Substitutions in a minibinder against a Scleractinia GTP binding protein

The target was a GTP binding protein from Scleractinia, with the sequence: MVLTDPVQKPRSCLGFWADVFLLFHTTSISKRFQATVYIGNVIQTAVIEEMNKDSLRTGQRAKVRFRFIKQPEYIRQGSRIFFREGHTKGVGQVLNVIIHNPDTDR

The starting minibinder had the sequence: ESLIEILREIRRVLRNMGEEQLVMLVENIIDFYEENGERRISVFIEFLEDLYDLIEDKDDEKLKKLVEKLKAAIKELKKMQ

Backbone model:
């Protein structure tokens, strides 16, 4: 049965929590902000779905939950993040990965 | 001499200045290069330009010299595209 899933294979994720810091001048960012995210080999647009503040301005830090909008990606906890959109730039670090488990997503 | 050595020197100077968030950016750039090599050179150049824009105005003598080296390295990389 091919559904004996190779359990040792890494699972992809659509979402991850990150600790981020906004580097460049901009007005502010909030939930639903989209940016290109760079994590190692991963380059994809992600959207902020949750944030522990109402808005984030230059020089501030927040915990945010990103979700990739095109496809799942393999991301490791502790990986460094760069994100960019227009003049907005920020850095961060992956806090934890939200793994989509097909068996529990019913 | 090498671009990675220039970046490590920039990181050291920025850390000494207490610029920890810029240190994180430099670390991201180094990580990106080590993960991707020259496969994504145009993205690497964009990262280097972002770093340059963020540090060019800093008033530190060691950093000013490194900024000039970074600018020259970016120019050379752009010729290779």
């Amino acid at each position: 049965m091919v559904l004996t899933d190779p359990v040792q294979k890494p699972r992809s994720c659509l979402g991850f929590w990150a600790d981020v810091f906004l580097l460049f001048h901009t007005t502010s960012i909030s939930k639903r902000f989209q940016a290109t995210v760079y994590i190692g080999n991963v380059i994809q647009t992600a959207v902020i779905e949750e944030m522990n503040k109402d808005s984030l301005r230059t020089g501030q830090r927040a915990k945010v939950r990103f979700r990739f909008i095109k496809q799942p990606e393999y991301i490791r906890q502790g990986s460094r993040i760069f994100f960019r959109e227009g003049h907005t730039k920020g850095v961060g670090q992956v806090l934890n990965v939200i793994i989509h488990n097909p068996d529990t997503d019913r | 001499e090498s671009l990675i050595e220039i970046l490590r020197e920039i990181r050291r100077v920025l850390r000494n200045m207490g610029e920890e968030q810029l240190v994180m950016l430099v670390e991201n750039i180094i990580d990106f290069y080590e993960e991707n090599g020259e496969r994504r050179i145009s993205v690497f150049i964009e990262f280097l330009e972002d770093l340059y824009d963020l540090i060019e105005d800093k008033d530190d003598e060691k950093l000013k010299k490194l900024v000039e080296k970074l600018k020259a390295a970016i120019k050379e990389l752009k010729k290779m595209q």

Nothing here was measured; every structure and outcome is a computational prediction.

The first variant, Q21H+E46Q, altered the binder's second and third helices. Q21 had rested against target F21, and E46 had formed a salt bridge with target R84. The variant outperformed the starting design in silico and became the reference, the design on which further substitutions were made. H21 retained F21, reached target V91 and hydrogen bonded to target R61, while Q46 stayed against R84. Binder D50 also settled against R84, and binder L25 lost V91. The histidine's wider contacts may have helped, but the effects of the two substitutions could not be separated.

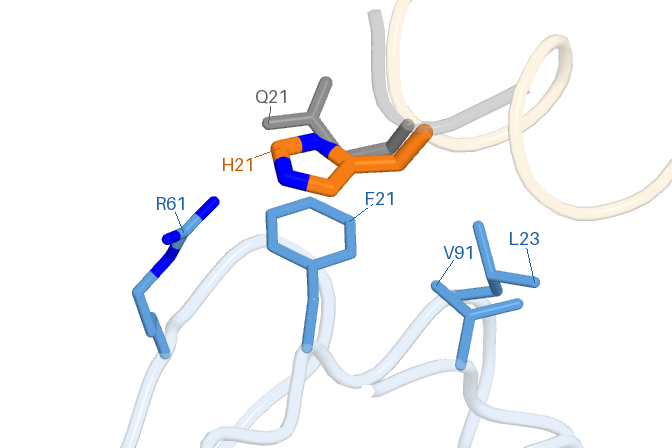
Q21H with target F21, L23, R61 and V91, showing the old side chain in gray, the new one in orange and target residues in blue. Throughout, dashed lines are the polar contacts of just the one model drawn; the description keeps to bonds found in a majority of the models.

H21V+D31W replaced that histidine together with D31, a salt bridge partner of target R80. This pair underperformed the reference. V21 touched only target F21, and W31 lay against target G40 and R80 without the charge pairing. Contacts shifted elsewhere too, with gains along the binder's second helix and losses along its third. The missing polar interactions at either substituted position could have been responsible.

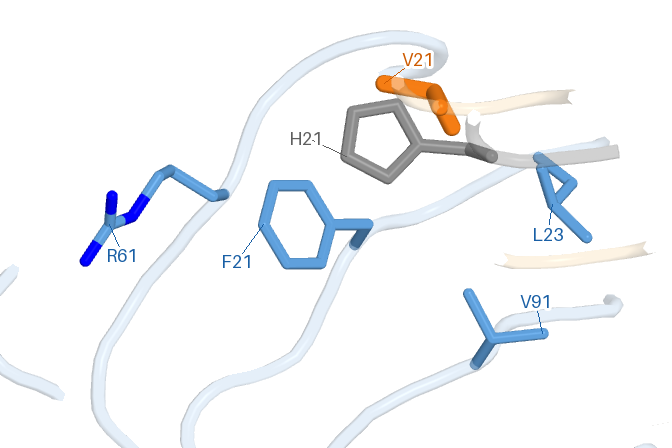
H21V beside target F21, L23, R61 and V91.

In E27R+D50R, two acidic residues became basic. E27 had paired with target R80, while D50 had paired with target R84 and also contacted target F82 and K89. The variant underperformed by a wide margin, and the binder could not be placed on the target with confidence. Repulsion was a likely cause, since both arginines were introduced opposite positively charged side chains.

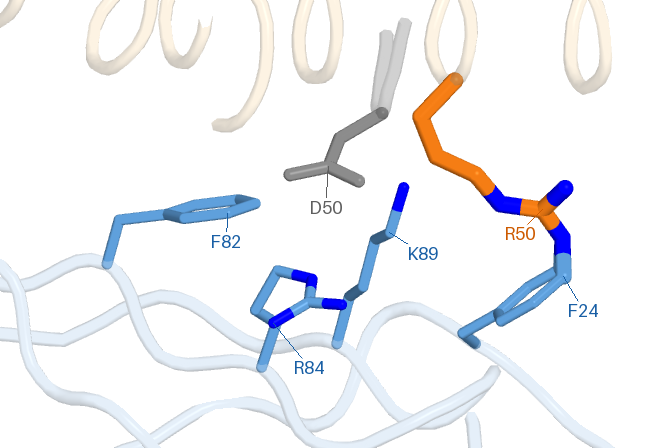
D50R with target F24, F82, R84 and K89.

H21Y exchanged the histidine that touched target F21, V91 and R61 for a larger aromatic residue. It performed on a par with the reference, and H21 was kept. Y21 lay against the same residues and preserved the hydrogen bond to R61, suggesting that either polar ring could serve here.

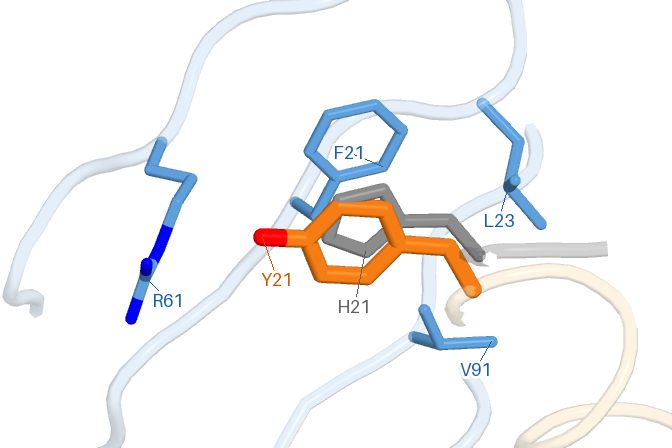
H21Y among target F21, L23, R61 and V91.

F44L changed a residue of the third helix that had no persistent contact with the target. The variant outperformed the reference in silico and was carried forward. L44 had no lasting contact either, so the interface offered no explanation. An effect on packing within the binder was possible but remained conjecture.

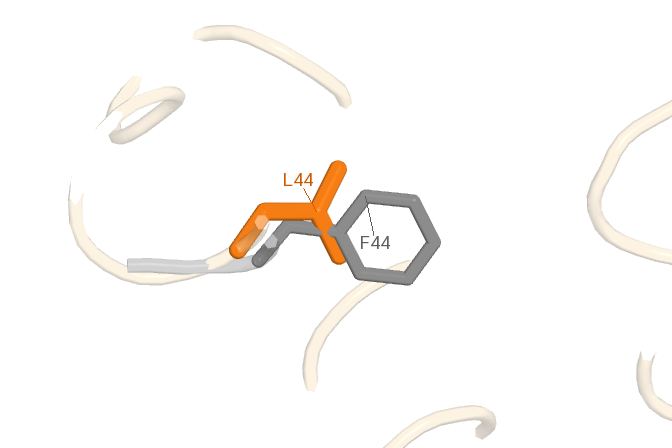
F44L in the binder, with no target residue near enough to be drawn.

M24D+Q46E replaced the methionine lying on target V91 and G92 and restored glutamate in place of the glutamine beside target R84. It heavily underperformed the reference. E46 recovered its salt bridge, whereas D24 kept V91 but lost G92. Placing a short, charged side chain on a nonpolar surface probably carried a desolvation cost, although the reversion at position 46 may also have contributed.

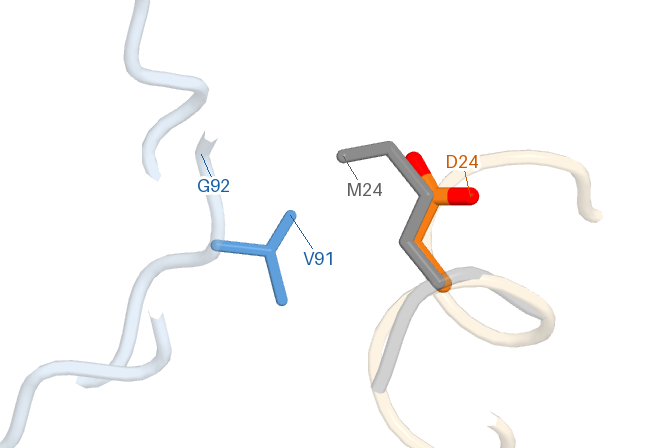
M24D next to target V91 and G92.

E35R reversed the charge of a residue in the second helix that touched and hydrogen bonded to target N41. The result was essentially level with the reference, which was retained. R35 only grazed target G40 and N41, so the glutamate's hydrogen bond to this loop appeared dispensable.

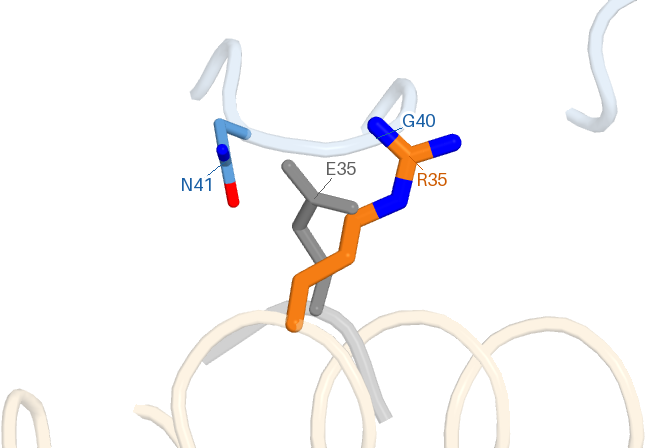
E35R with target G40 and N41.

N28D+R40E altered the second helix and the loop following it. N28 had contacted target R80 and F82 and hydrogen bonded to the backbone of target I81; R40 had touched target I43 and bonded to the backbone of target N41. The variant underperformed severely, and no reliable arrangement of the complex emerged. Both substitutions replaced hydrogen bond donors with carboxylates, which may have left backbone groups unsatisfied. Added negative charge was evidently no general advantage, despite the target's basic residues.

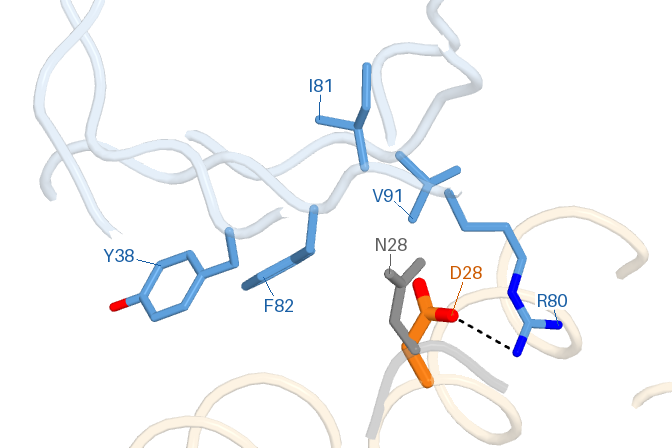
N28D with target Y38, R80, I81, F82 and V91.

I6V shortened a residue of the first helix that made no regular contact with the target. The variant roughly matched the reference and was not adopted. V6 likewise stayed out of the interface, consistent with a conservative change being tolerated there.

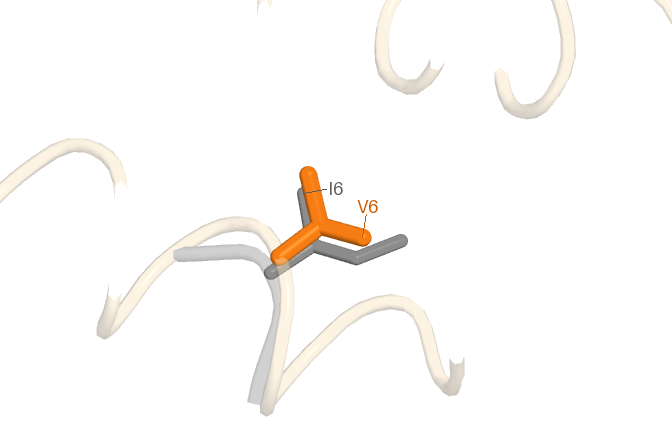
I6V in the binder, with no target residue close enough to show.

D53Y put an aromatic ring on the third helix, where the aspartate had only brushed target K89. It underperformed in silico. Y53 found no consistent partner on the target, and the contacts did little to explain the result. Loss of a longer-range attraction to K89 was one possibility.

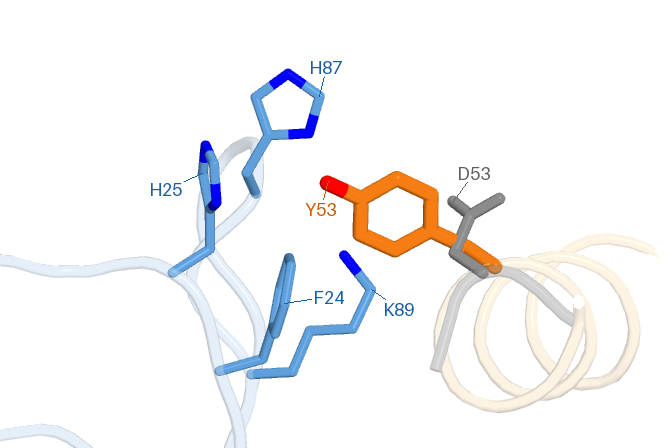
D53Y with target F24, H25, H87 and K89.

N28I substituted a branched hydrocarbon for the asparagine that lay against target R80 and F82 and bonded to the target backbone at I81. The variant outperformed the reference by a large margin and replaced it. I28 kept R80 and F82 while giving up the hydrogen bond. Binder R40, meanwhile, gained a hydrogen bond to target N41 and lost contact with target I43. Isoleucine probably suited the ring of F82 and the aliphatic stem of R80, whereas the asparagine's hydrogen bond may not have repaid the cost of removing its amide from water.

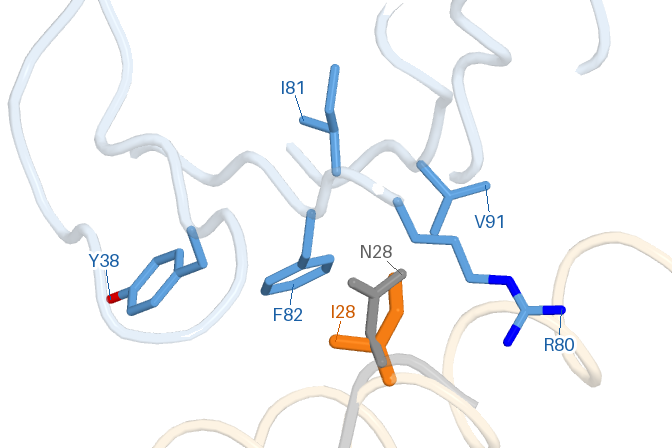
N28I among target Y38, R80, I81, F82 and V91.

Q46R+L54A changed two residues of the third helix, of which Q46 had touched target R84 and L54 had touched target L23 and K89. Together they strongly underperformed the new reference. R46 remained against R84, bringing like charges close, and A54 contacted target F24 in place of the leucine's partners. Binder D53 gained a salt bridge to K89, while binder D50 lost its packing against R84. Repulsion, reduced hydrophobic coverage or both could have accounted for the decline.

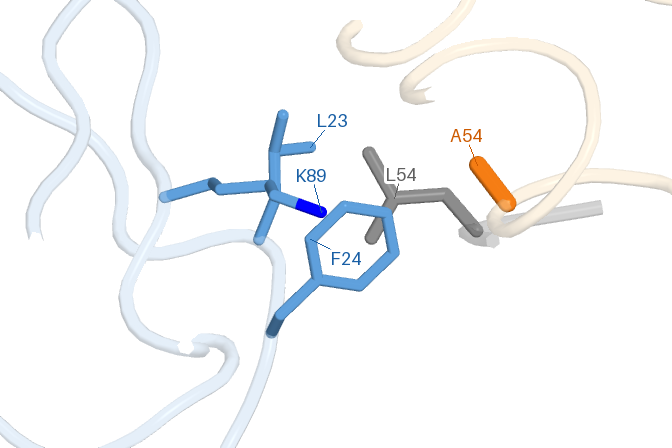
L54A beside target L23, F24 and K89.

M24N+L54W replaced the same leucine along with M24, which by then spanned target R80, V91 and G92. This variant greatly underperformed in silico. N24 retained only V91, and W54 touched target L23 and F24 but not K89. Binder I28 and R40 gained contacts, but binder H21 lost V91, L22 lost L23, and E35 lost its hydrogen bond to target N41. Asparagine probably covered the methionine's site poorly, and the bulky tryptophan may have shifted the binder.

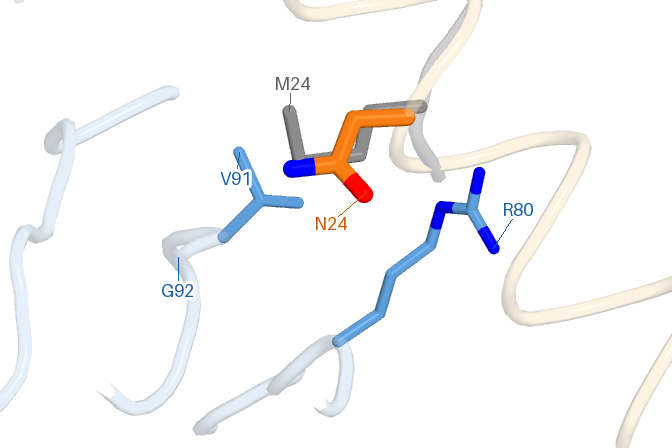
M24N with target R80, V91 and G92.

I28Y enlarged the side chain resting on target R80 and F82. It underperformed the reference. Y28 kept both partners, reached target Y38 and hydrogen bonded to the backbone of target G40, while binder V43 lost its contact with Y38. The ring may have crowded the site, so that its new interactions came at the expense of the surrounding fit.

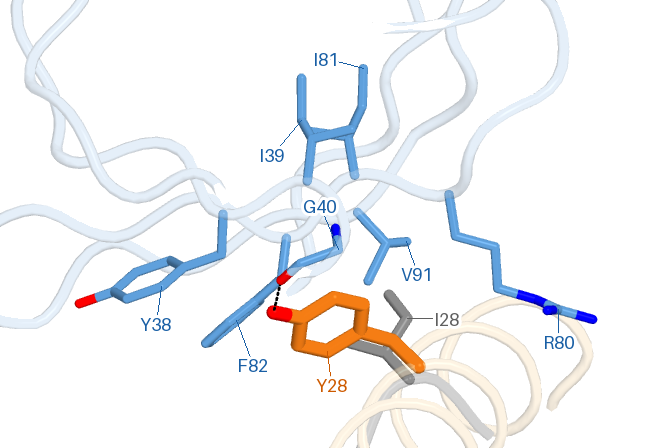
I28Y with target Y38, G40, R80, F82 and their neighbors.

Q46N+F47Y shortened the amide beside target R84 and added a hydroxyl to the ring lying against target Y38 and F82. Performance was about unchanged, and the reference stood. Y47 preserved the aromatic contacts, N46 left R84 and only skimmed Y38, and binder I28 lost F82. Unless opposing effects cancelled, position 47 tolerated either ring and the contact between position 46 and R84 mattered little.

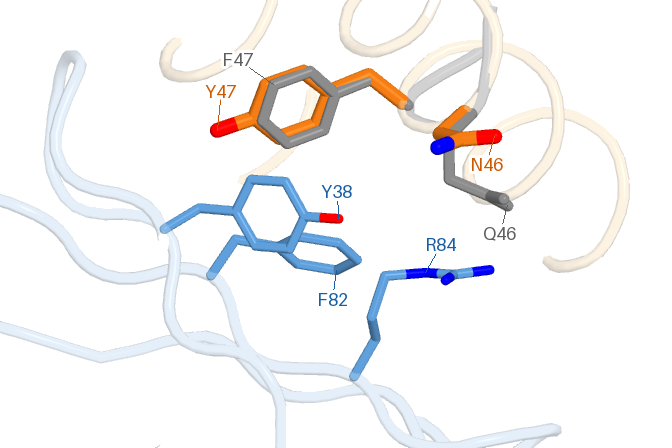
Q46N+F47Y with target Y38, F82 and R84.

L22I+L25I converted two leucines of the second helix to their isomer. L22 had contacted target L23, and L25 had contacted target F82. The variant underperformed the reference by far. I22 scarcely reached L23, whereas I25 touched target L23, F82 and V91, and binder M24 lost target G92. These mixed changes did not readily explain so large an effect. Isoleucine branches closer to the backbone and favors helices less than leucine, which may have disturbed how this helix sat.

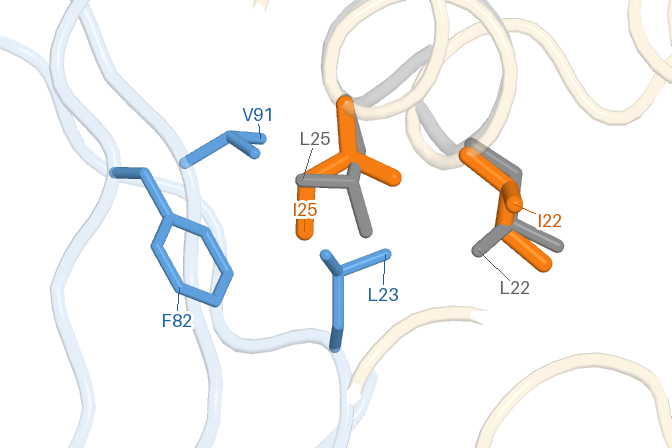
L22I+L25I with target L23, F82 and V91.

The best design overall carried Q21H+N28I+F44L+E46Q. It far outperformed the starting design in silico, had a confidently predicted interface, and had the sequence: ESLIEILREIRRVLRNMGEEHLVMLVEIIIDFYEENGERRISVLIQFLEDLYDLIEDKDDEKLKKLVEKLKAAIKELKKMQ

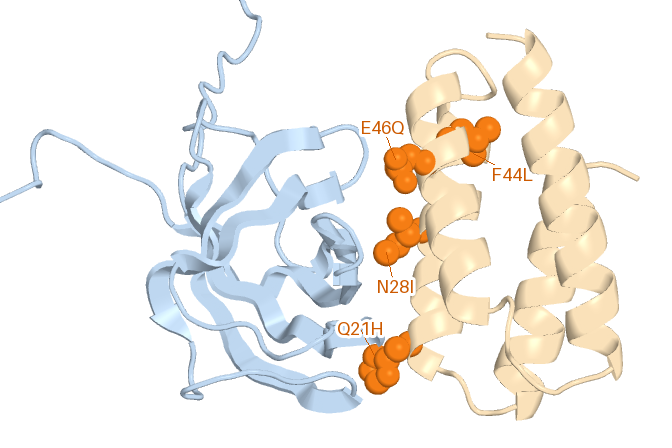
The final complex, with the target in pale blue, the binder in pale orange and side chains that differ from the start as orange spheres.

Taken together, the predictions favored a binder whose second and third helices laid nonpolar side chains across the target's strands at L23, Y38, F82, V91 and G92. The clearest preference was at binder position 28, where isoleucine surpassed both asparagine and tyrosine although each of those made a backbone hydrogen bond. Around it, the favored design had methionine at 24, leucines at 22, 25 and 54, valine at 43 and an aromatic ring at 47. Support for these was less direct, because V43 was never varied and the others changed only in pairs. Histidine or tyrosine suited position 21, beside target F21 and V91, although the hydrogen bond to target R61 was absent from the final model. Outside the interface, leucine was preferred to phenylalanine at 44.

Among the polar positions, the predictions favored keeping binder E27 and D50 opposite target R80 and R84, and aspartate over tyrosine at 53. The best design also held a neutral amide at 46 and hydrogen bonded to target N41 through E35, N36 and R40, with E35 replaceable. The changes to avoid, as far as paired substitutions could show, were positive charges facing the target's arginines, short polar residues at 24, carboxylates at 28 and 40 together, isoleucines at 22 and 25 together, and a much smaller or larger side chain at 54.